Fitting a nanobody to a DUF4242 domain

A binder for this site has to meet oily and polar groups side by side. The target, a DUF4242 domain-containing protein from Ramlibacter tataouinensis, presents helices and loops in which leucine, isoleucine and valine lie among charged residues. Covering the oily groups without stranding the polar ones is the chemical problem.

Target sequence: MALFVIEREFAEQLELTADSVRLVSKINAETGVHWLFSFLSADKKKTYCLYEAPNAEAIREAARRANVPADVIVEVSEFRPESLV

Starting nanobody: DVQLVESGGGLVQPGGSLRLSCAASESPVSTHTMAWYRQGPGEQRELVAVIFTSGSIDYADSVKGRFTISRDNAKNMVYLLMSNLRPEDTAVYYCNRLGLDPWGQGTQVTVSS

Predicted complex (target, then binder):
């Protein structure tokens, strides 16, 4: 498992419901990915989502099943300023 | 872009049955999670049934045991078989890929004596 940031650009403002989140969670479980959290842009048209996944292809499959964009997928690692002392 | 066209609605008496159809034109229904939603008079649109790419199925509690979602990959169709219909099932029914496609015209189901 590795960490990925996914940039998603939506045609219209994103409006999430509890049902949408629940359904995405099931799709993620079936594709072997785990949604940690997301940042939503101020205009609500772009997300930066943090996922755990075995590879980018699992993220693309989950996105396709959920009908959401996966415009950019970048493998990342966390670092914090206080950890670099 | 996918176009989803709903059909099969109508007027039916309480306890009756209807089968709704969702025709997809540009994408295989087998490769996406497909869902039925409904919107009653003055209400918000609500999720009714889901069929996942895996074939797993989920229903709203209000319709469990009465409605059956299915898909026919060869015809590129998704269906909603509605049985034992009640007046509270009266709504416009929509087919969508998790609410992120443009909404179609829907198909009106009216349950009334």
């Amino acid at each position: 498992m590795a960490l990925f940031v996914i940039e998603r650009e939506f045609a219209e403002q994103l409006e999430l419901t509890a049902d949408s989140v629940r359904l995405v969670s099931k799709i993620n479980a079936e594709t072997g990915v785990h949604w940690l959290f997301s940042f939503l842009s101020a205009d609500k048209k772009k997300t930066y989502c943090l996922y755990e996944a075995p590879n980018a292809e699992a993220i693309r499959e989950a996105a396709r099943r959920a009908n959401v964009p996966a415009d950019v997928i970048v493998e990342v690692s966390e670092f914090r300023p206080e950890s670099l002392v | 872009d996918v176009q989803l066209v709903e059909s099969g609605g109508g007027l039916v008496q309480p306890g009756g049955s209807l089968r709704l159809s969702c025709a997809a034109s540009e994408s295989p229904v087998s490769t996406h999670t497909m869902a039925w939603y409904r919107q009653g008079p003055g209400e918000q649109r609500e999720l009714v049934a889901v069929i996942f790419t895996s074939g797993s199925i989920d229903y709203a509690d209000s319709v469990k045991g009465r409605f059956t979602i299915s898909r026919d990959n060869a015809k590129n169709m998704v269906y909603l078989l509605m049985s034992n219909l009640r007046p509270e099932d009266t709504a416009v029914y929509y087919c969508n890929r998790l609410g992120l496609d443009p909404w179609g015209q829907g198909t009106q189901v009216t349950v009334s004596s």

Nothing here is measured in a lab: the structures are computed, and each effect is called from a model's assessment of the interface. Residues are numbered sequentially along each chain, without an antibody numbering scheme. Mutations are always in the binder, and each variant is built on and compared with the incumbent, the best design so far.

Does F52P + R97K + D101F reduce the binder's affinity for the target?

Prediction: Yes, affinity seems to fall sharply, and the model cannot place the variant reliably. In the starting design, F52 in CDR2 covers target L23, K26 and I27, while R97 and D101 in CDR3 hydrogen-bond to target N67. Proline offers much less surface and phenylalanine has no polar side-chain atoms, so both patches may suffer.

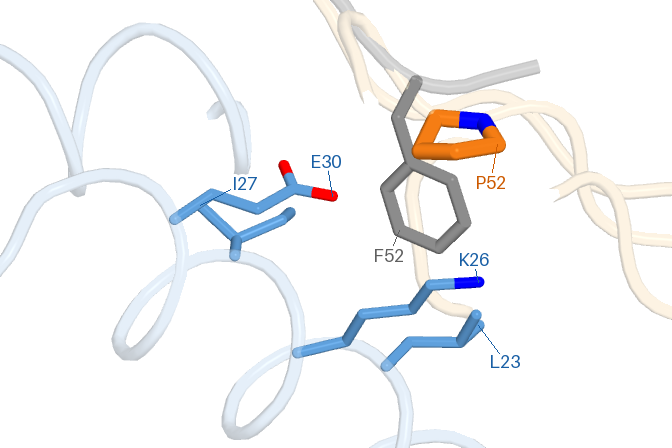
F52P near target L23, K26, I27 and E30, with the old side chain gray, the new one orange and target residues blue. Throughout, dashed lines are the polar contacts of just the one model drawn; only those that persist from model to model count as bonds in the text.

Can you tell me how binding shifts, if at all, with T31N + T53S + L100V?

Prediction: It shifts far downward, with no dependable pose. The incumbent's T31 in CDR1 only grazes the target, but T53 rests against target R65 and L100 against target N67 and V68. Shortening those two side chains could loosen the fit, though their effects cannot be separated.

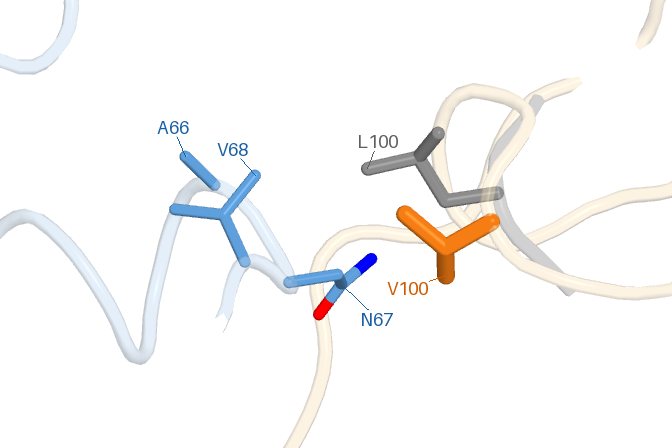
L100V with target A66, N67 and V68.

Rate T31D + D58T + R97G: helps, hurts, or neutral?

Prediction: Hurts badly, leaving the complex uncertain. Threonine cannot keep the salt bridge from D58 in CDR2 to target R22. Glycine removes the side chain that R97 lays against target N67 and may make CDR3 floppier. What D31 does is unresolved.

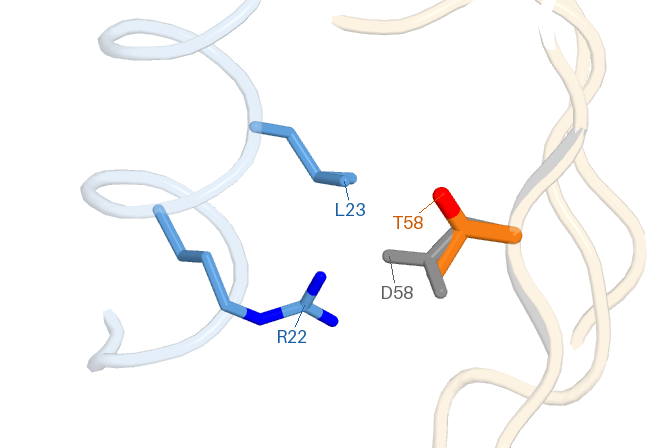
D58T by target R22 and L23, with the variant overlaid on the earlier pose.

Suppose H32D + D58L + L98V is introduced. What happens to binding?

Prediction: Binding decreases greatly, and no clear arrangement emerges. The incumbent's H32 hydrogen-bonds to the backbone of target R64, D58 pairs with target R22, and L98 lies on target L23 and A66. Aspartate may not replace histidine's bond, leucine has no charge, and valine has less reach.

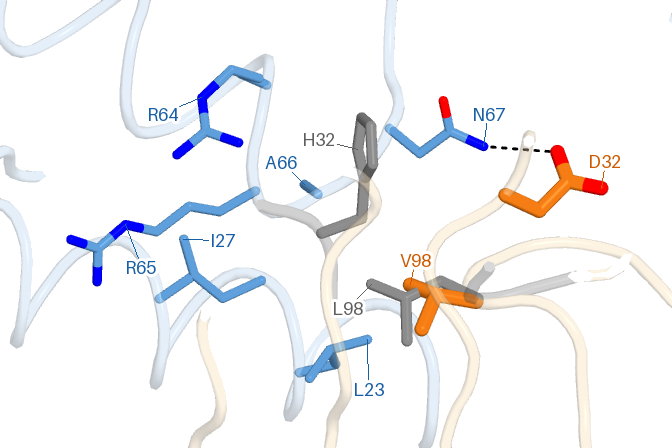
L98V and H32D with target L23, I27 and R64 through N67.

Is binding preserved in the T31Y + S54L + R97L variant?

Prediction: No, it is much reduced, and the binder's position is unsettled. Leucine side chains cannot supply the hydrogen bonds from S54 to target E30 or from R97 to target N67. Tyrosine also adds bulk near target R64, where crowding is possible.

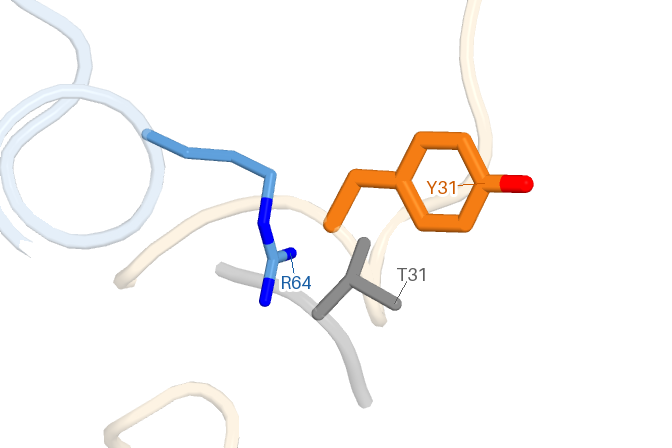
T31Y beside target R64.

How would D58T + D101K change the interaction?

Prediction: It would weaken it severely, leaving no trustworthy pose. Two acids disappear, one paired with target R22 and the other bonded to target N67. A more positive binder may be a poor match for a site bearing arginines and lysine.

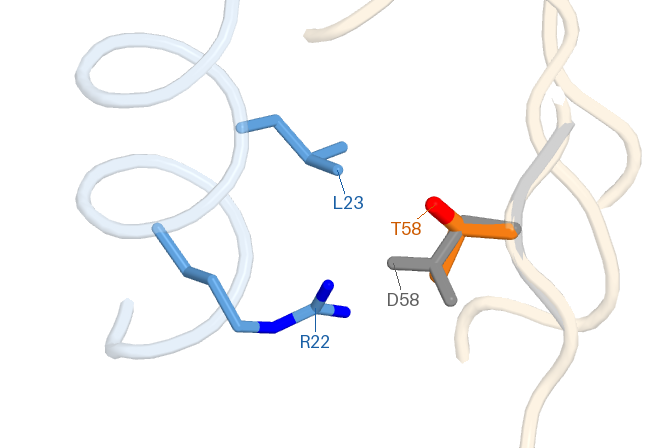
D58T near target R22 and L23, superimposed on the earlier pose.

Does F52W + S56N reduce affinity?

Prediction: Yes, affinity seems to drop steeply, and the docking is uncertain. Both mutations enlarge CDR2 side chains that meet target K26, F52 by packing and S56 by a hydrogen bond. There may be too little room against this helix for the pair.

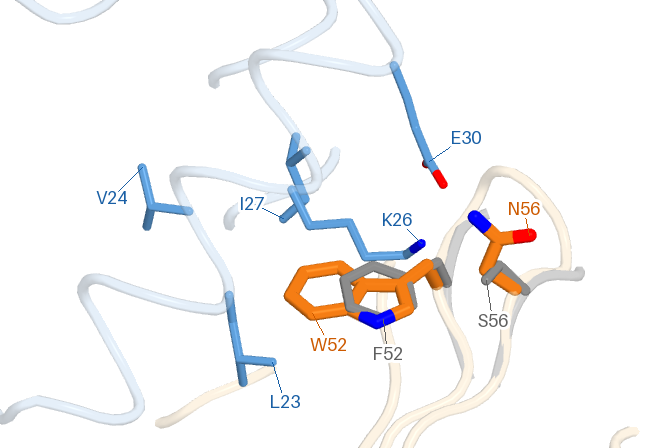
F52W and S56N laid onto the earlier pose, with target L23, K26, I27 and E30.

How does binding shift, if at all, with F52Y + L98N + D101S?

Prediction: It shifts upward, and this variant becomes the incumbent. Y52 keeps an aromatic ring on target K26 and I27. N98 trades leucine's oily contacts for hydrogen bonds to the backbone of target A66 and N67, and its own backbone bonds to target S20. S101 bonds to target E12 instead of N67, and L100 reaches target L14.

The gain comes despite losing D58's salt bridge and R97's hydrogen bonds, so those are apparently dispensable here. A resettled CDR3 may explain it, but no single mutation can be credited.

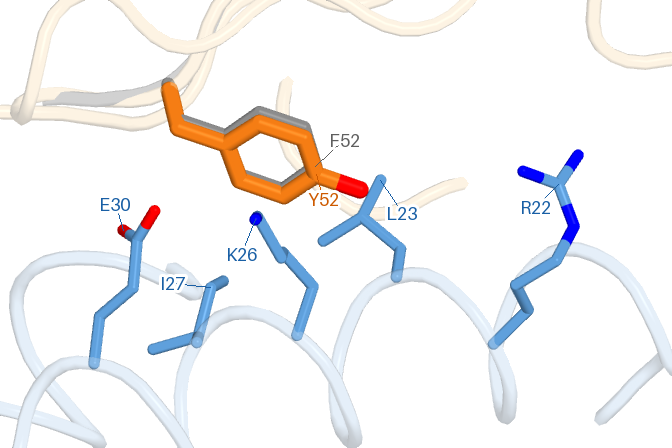
F52Y with target R22, L23, K26, I27 and E30.

Rate T31D + G99V: helps, hurts, or neutral?

Prediction: Helps, and both mutations carry forward. D31 retains threonine's backbone hydrogen bond to target R64 and adds a salt bridge to it. G99 hardly meets the target, whereas V99 nestles against target L23 and A66 and uses its backbone to bond to target S20 and A66. Charge pairing and a better-filled oily patch are both plausible contributors.

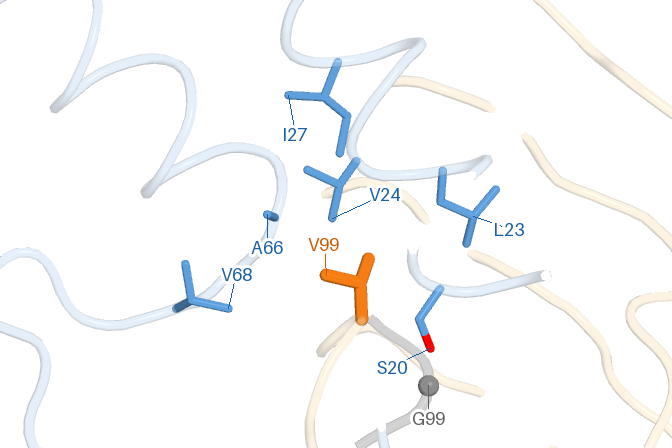
G99V among target S20, L23, V24, I27, A66 and V68.

Suppose T33V + D58E + R97S is introduced. What happens to binding?

Prediction: Binding stays about where it is, so the incumbent remains. V33 keeps the contact with target I27 and the backbone pairing with target R65, but lacks threonine's additional hydrogen bond. The longer E58 regains a salt bridge with target R22, and S97 bonds to target N67, which R97 only brushes. These gains may be small or offset by the losses.

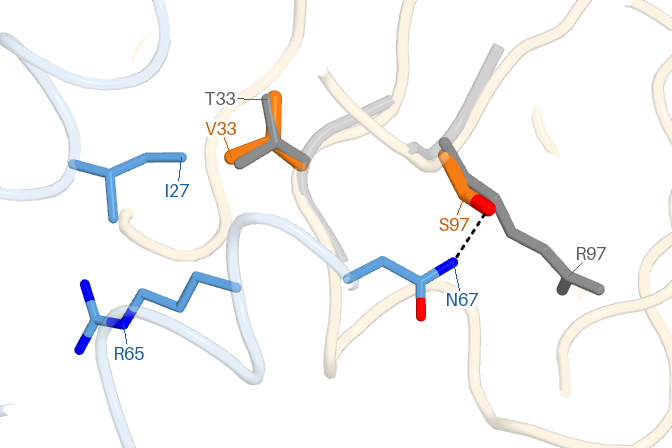
T33V and R97S with target I27, R65 and N67.

Is binding preserved in the D31N + H32S + L100F variant?

Prediction: No, it is greatly reduced. N31 and S32 make no lasting target contact, forfeiting the salt bridge and hydrogen bonds to target R64. F100 keeps leucine's contacts with target F10, L14 and V68 and spreads onto target L16, S20 and V24. That broader packing apparently cannot make up for CDR1's lost grip, and might itself pull the binder out of position.

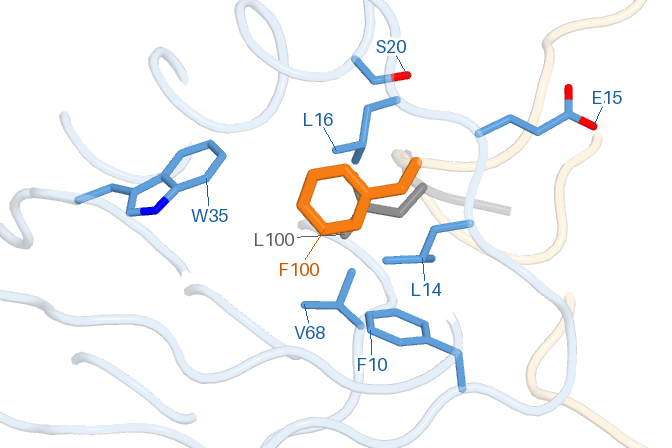
L100F with target F10, L14, L16, S20 and V68.

How would T33V + T53S + R97S change the interaction?

Prediction: It would strengthen it, making this the new incumbent. V33 extends threonine's contact with target I27 to target L23 and A66, and keeps its backbone pairing with target R65. S53 still touches that arginine but no longer hydrogen-bonds to it. The S97 backbone bonds to target N67, S56 bonds to target K26, and L100 reaches target P69.

T33V + R97S is predicted to be neutral alongside D58E, so either the smaller S53 lets the binder settle better or E58 masks a benefit.

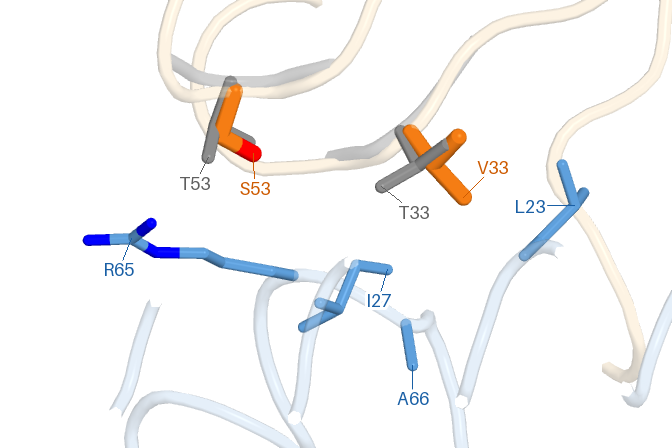
T33V and T53S with target L23, I27, R65 and A66.

Does Y52P + S97T + L100R reduce affinity?

Prediction: Yes, affinity seems to plunge, with no reliable placement. Proline removes the ring covering target L23, K26 and I27, and arginine brings charge where leucine meets target V68 and P69. Threonine's branch could also disturb the backbone bond from S97 to target N67.

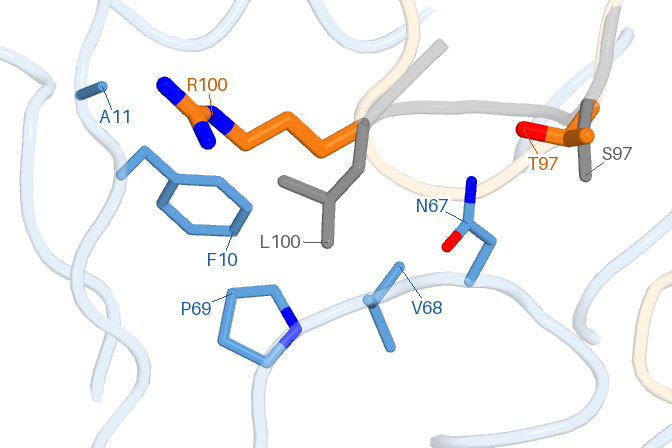
L100R and S97T overlaid on the earlier pose, with target F10, N67, V68 and P69.

What shift in binding, if any, comes with S54G + N98D?

Prediction: A large downward one, and the model finds no convincing complex. Glycine lacks the hydroxyl that S54 offers target E30. N98 bonds to target S20 and the backbone of target A66; aspartate has a similar shape but cannot donate a side-chain hydrogen bond, and its charge may be costly to bury.

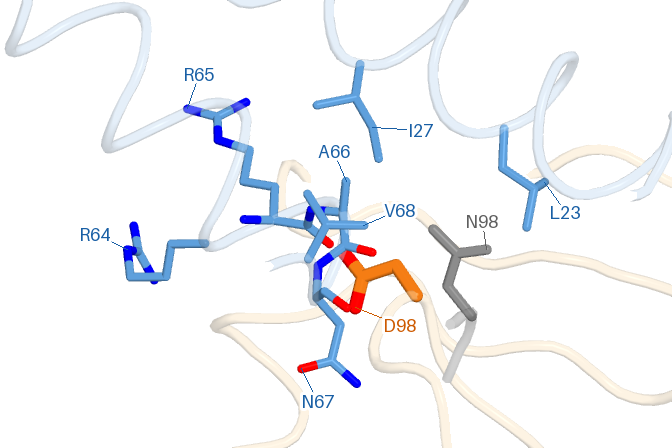
N98D superimposed on the earlier pose, with target L23, I27 and R64 through V68.

Rate V33F + Y52F: helps, hurts, or neutral?

Prediction: Hurts considerably. F52 touches the same target residues as tyrosine, while F33 keeps target L23 and A66 but loses target I27. Hydrogen bonds also vanish from H32 to target R64, S56 to target K26 and N98 to target A66. The bulk at binder position 33 may pry the surfaces apart, though the missing tyrosine hydroxyl could matter too.

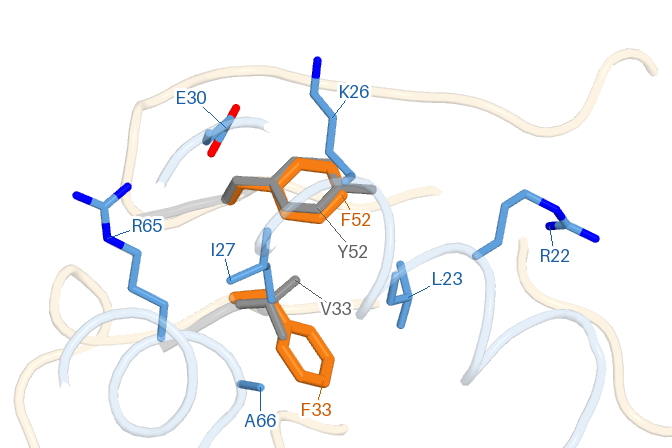
Y52F and V33F with target L23, K26, I27, R65 and A66.

Suppose D31T + Y52F + N98F is introduced. What happens to binding?

Prediction: Binding decreases sharply. T31 only skims target R64, giving up the salt bridge, while F52 retains tyrosine's packing. F98 spreads across target S20, L23, V24, I27 and A66 at the cost of asparagine's hydrogen bonds, and S97 loses its bond to target N67. Extra oily contact seems a poor exchange for these polar links.

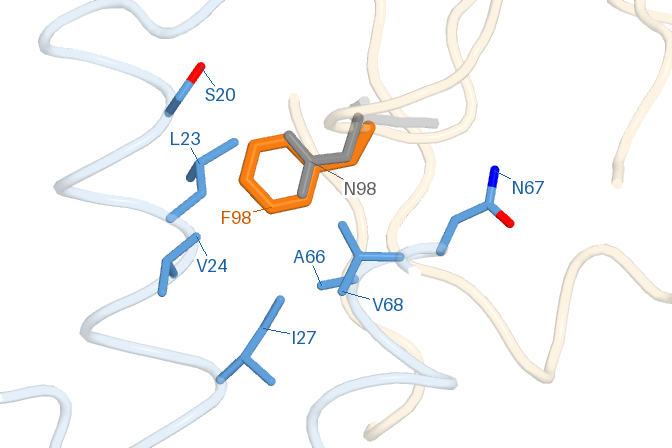
N98F among target S20, L23, V24, I27 and A66.

Is binding preserved in the D31N + H32D + S56Y variant?

Prediction: No, it is far weaker, and the pose is unresolved. Moving the acid from binder position 31 to 32 alters both residues that hold target R64, suggesting that nearby charge alone is insufficient. Tyrosine may also be too long to reproduce the bond from S56 to target K26.

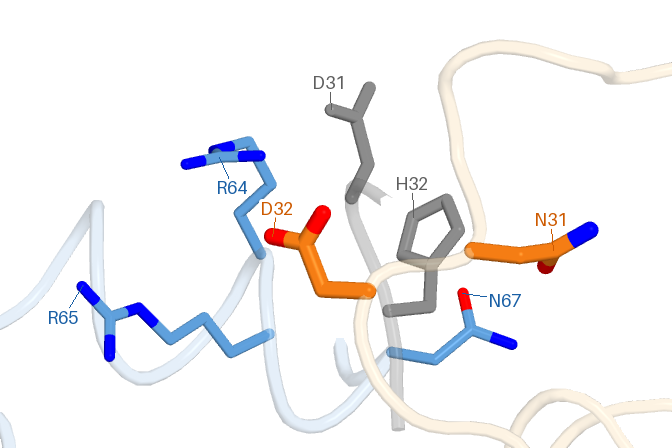
H32D and D31N laid onto the earlier pose, with target R64, R65 and N67.

How would Y52M + S56Y + N98D change the interaction?

Prediction: It would weaken it greatly, with no credible docking. Flexible methionine replaces the ring on target L23, K26 and I27, tyrosine crowds into serine's place by target K26, and aspartate removes a donor near the backbone of target A66. Any of these could be responsible.

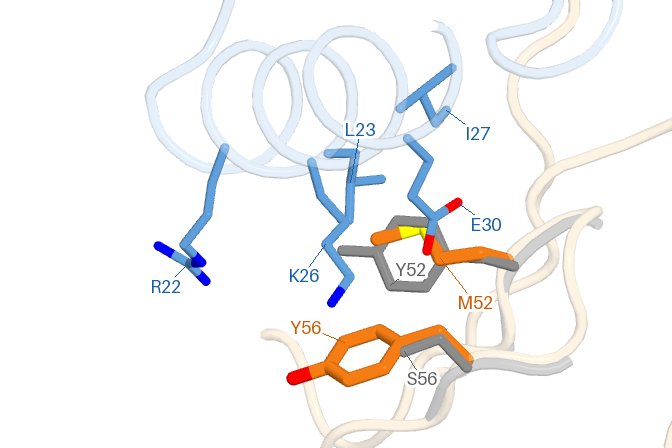
Y52M and S56Y overlaid on the earlier pose, with target L23, K26, I27 and E30.

Does Y52L + V99I + L100I reduce affinity?

Prediction: Yes, affinity seems to decrease. L52 keeps target K26 but loses target L23 and I27, and S56 loses its hydrogen bond. I99 stays on target V68 while swapping target F10 for S20 and V24. I100 moves to target F10 and L14, abandoning the backbone pairing with target N67. All three remain hydrophobic, so shape probably matters as well as oiliness.

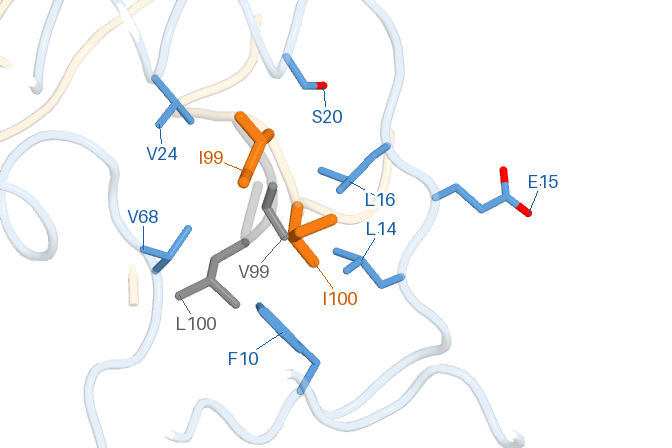
V99I and L100I with target F10, L14, S20, V24 and V68.

The best design overall is the incumbent that arises from T33V + T53S + R97S. It is predicted to bind far better than the start, with a confidently modelled interface, and carries T31D + T33V + F52Y + T53S + R97S + L98N + G99V + D101S.

Final nanobody: DVQLVESGGGLVQPGGSLRLSCAASESPVSDHVMAWYRQGPGEQRELVAVIYSSGSIDYADSVKGRFTISRDNAKNMVYLLMSNLRPEDTAVYYCNSNVLSPWGQGTQVTVSS

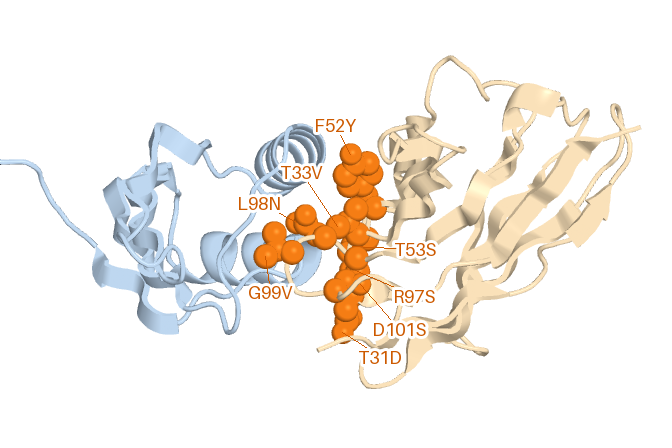
The whole final complex, with the target pale blue, the binder pale orange and side chains that differ from the start as orange spheres.

What does this target want from a binder? The predictions favor compact hydrophobic packing bordered by well-placed polar bonds. In CDR1, that means an acid at 31 and histidine at 32 to hold target R64, and a small valine at 33 on target L23, I27 and A66. In CDR2, it means tyrosine at 52 across target L23, K26 and I27, with serines at 53, 54 and 56 meeting target R65, E30 and K26. In CDR3, it means serine at 97 beside target N67, a neutral hydrogen-bond donor at 98 for target S20 and A66, valine at 99 on target F10 and V68, and leucine at 100 along target N67 to P69.

The predictions disfavor variants that replace H32 or L100, remove the ring at 52, put aspartate at 98, or force phenylalanine into 33 or 98. A salt bridge to target R22 appears optional. Because every variant combines mutations, these preferences are inferences about combinations, and each position on its own is less certain.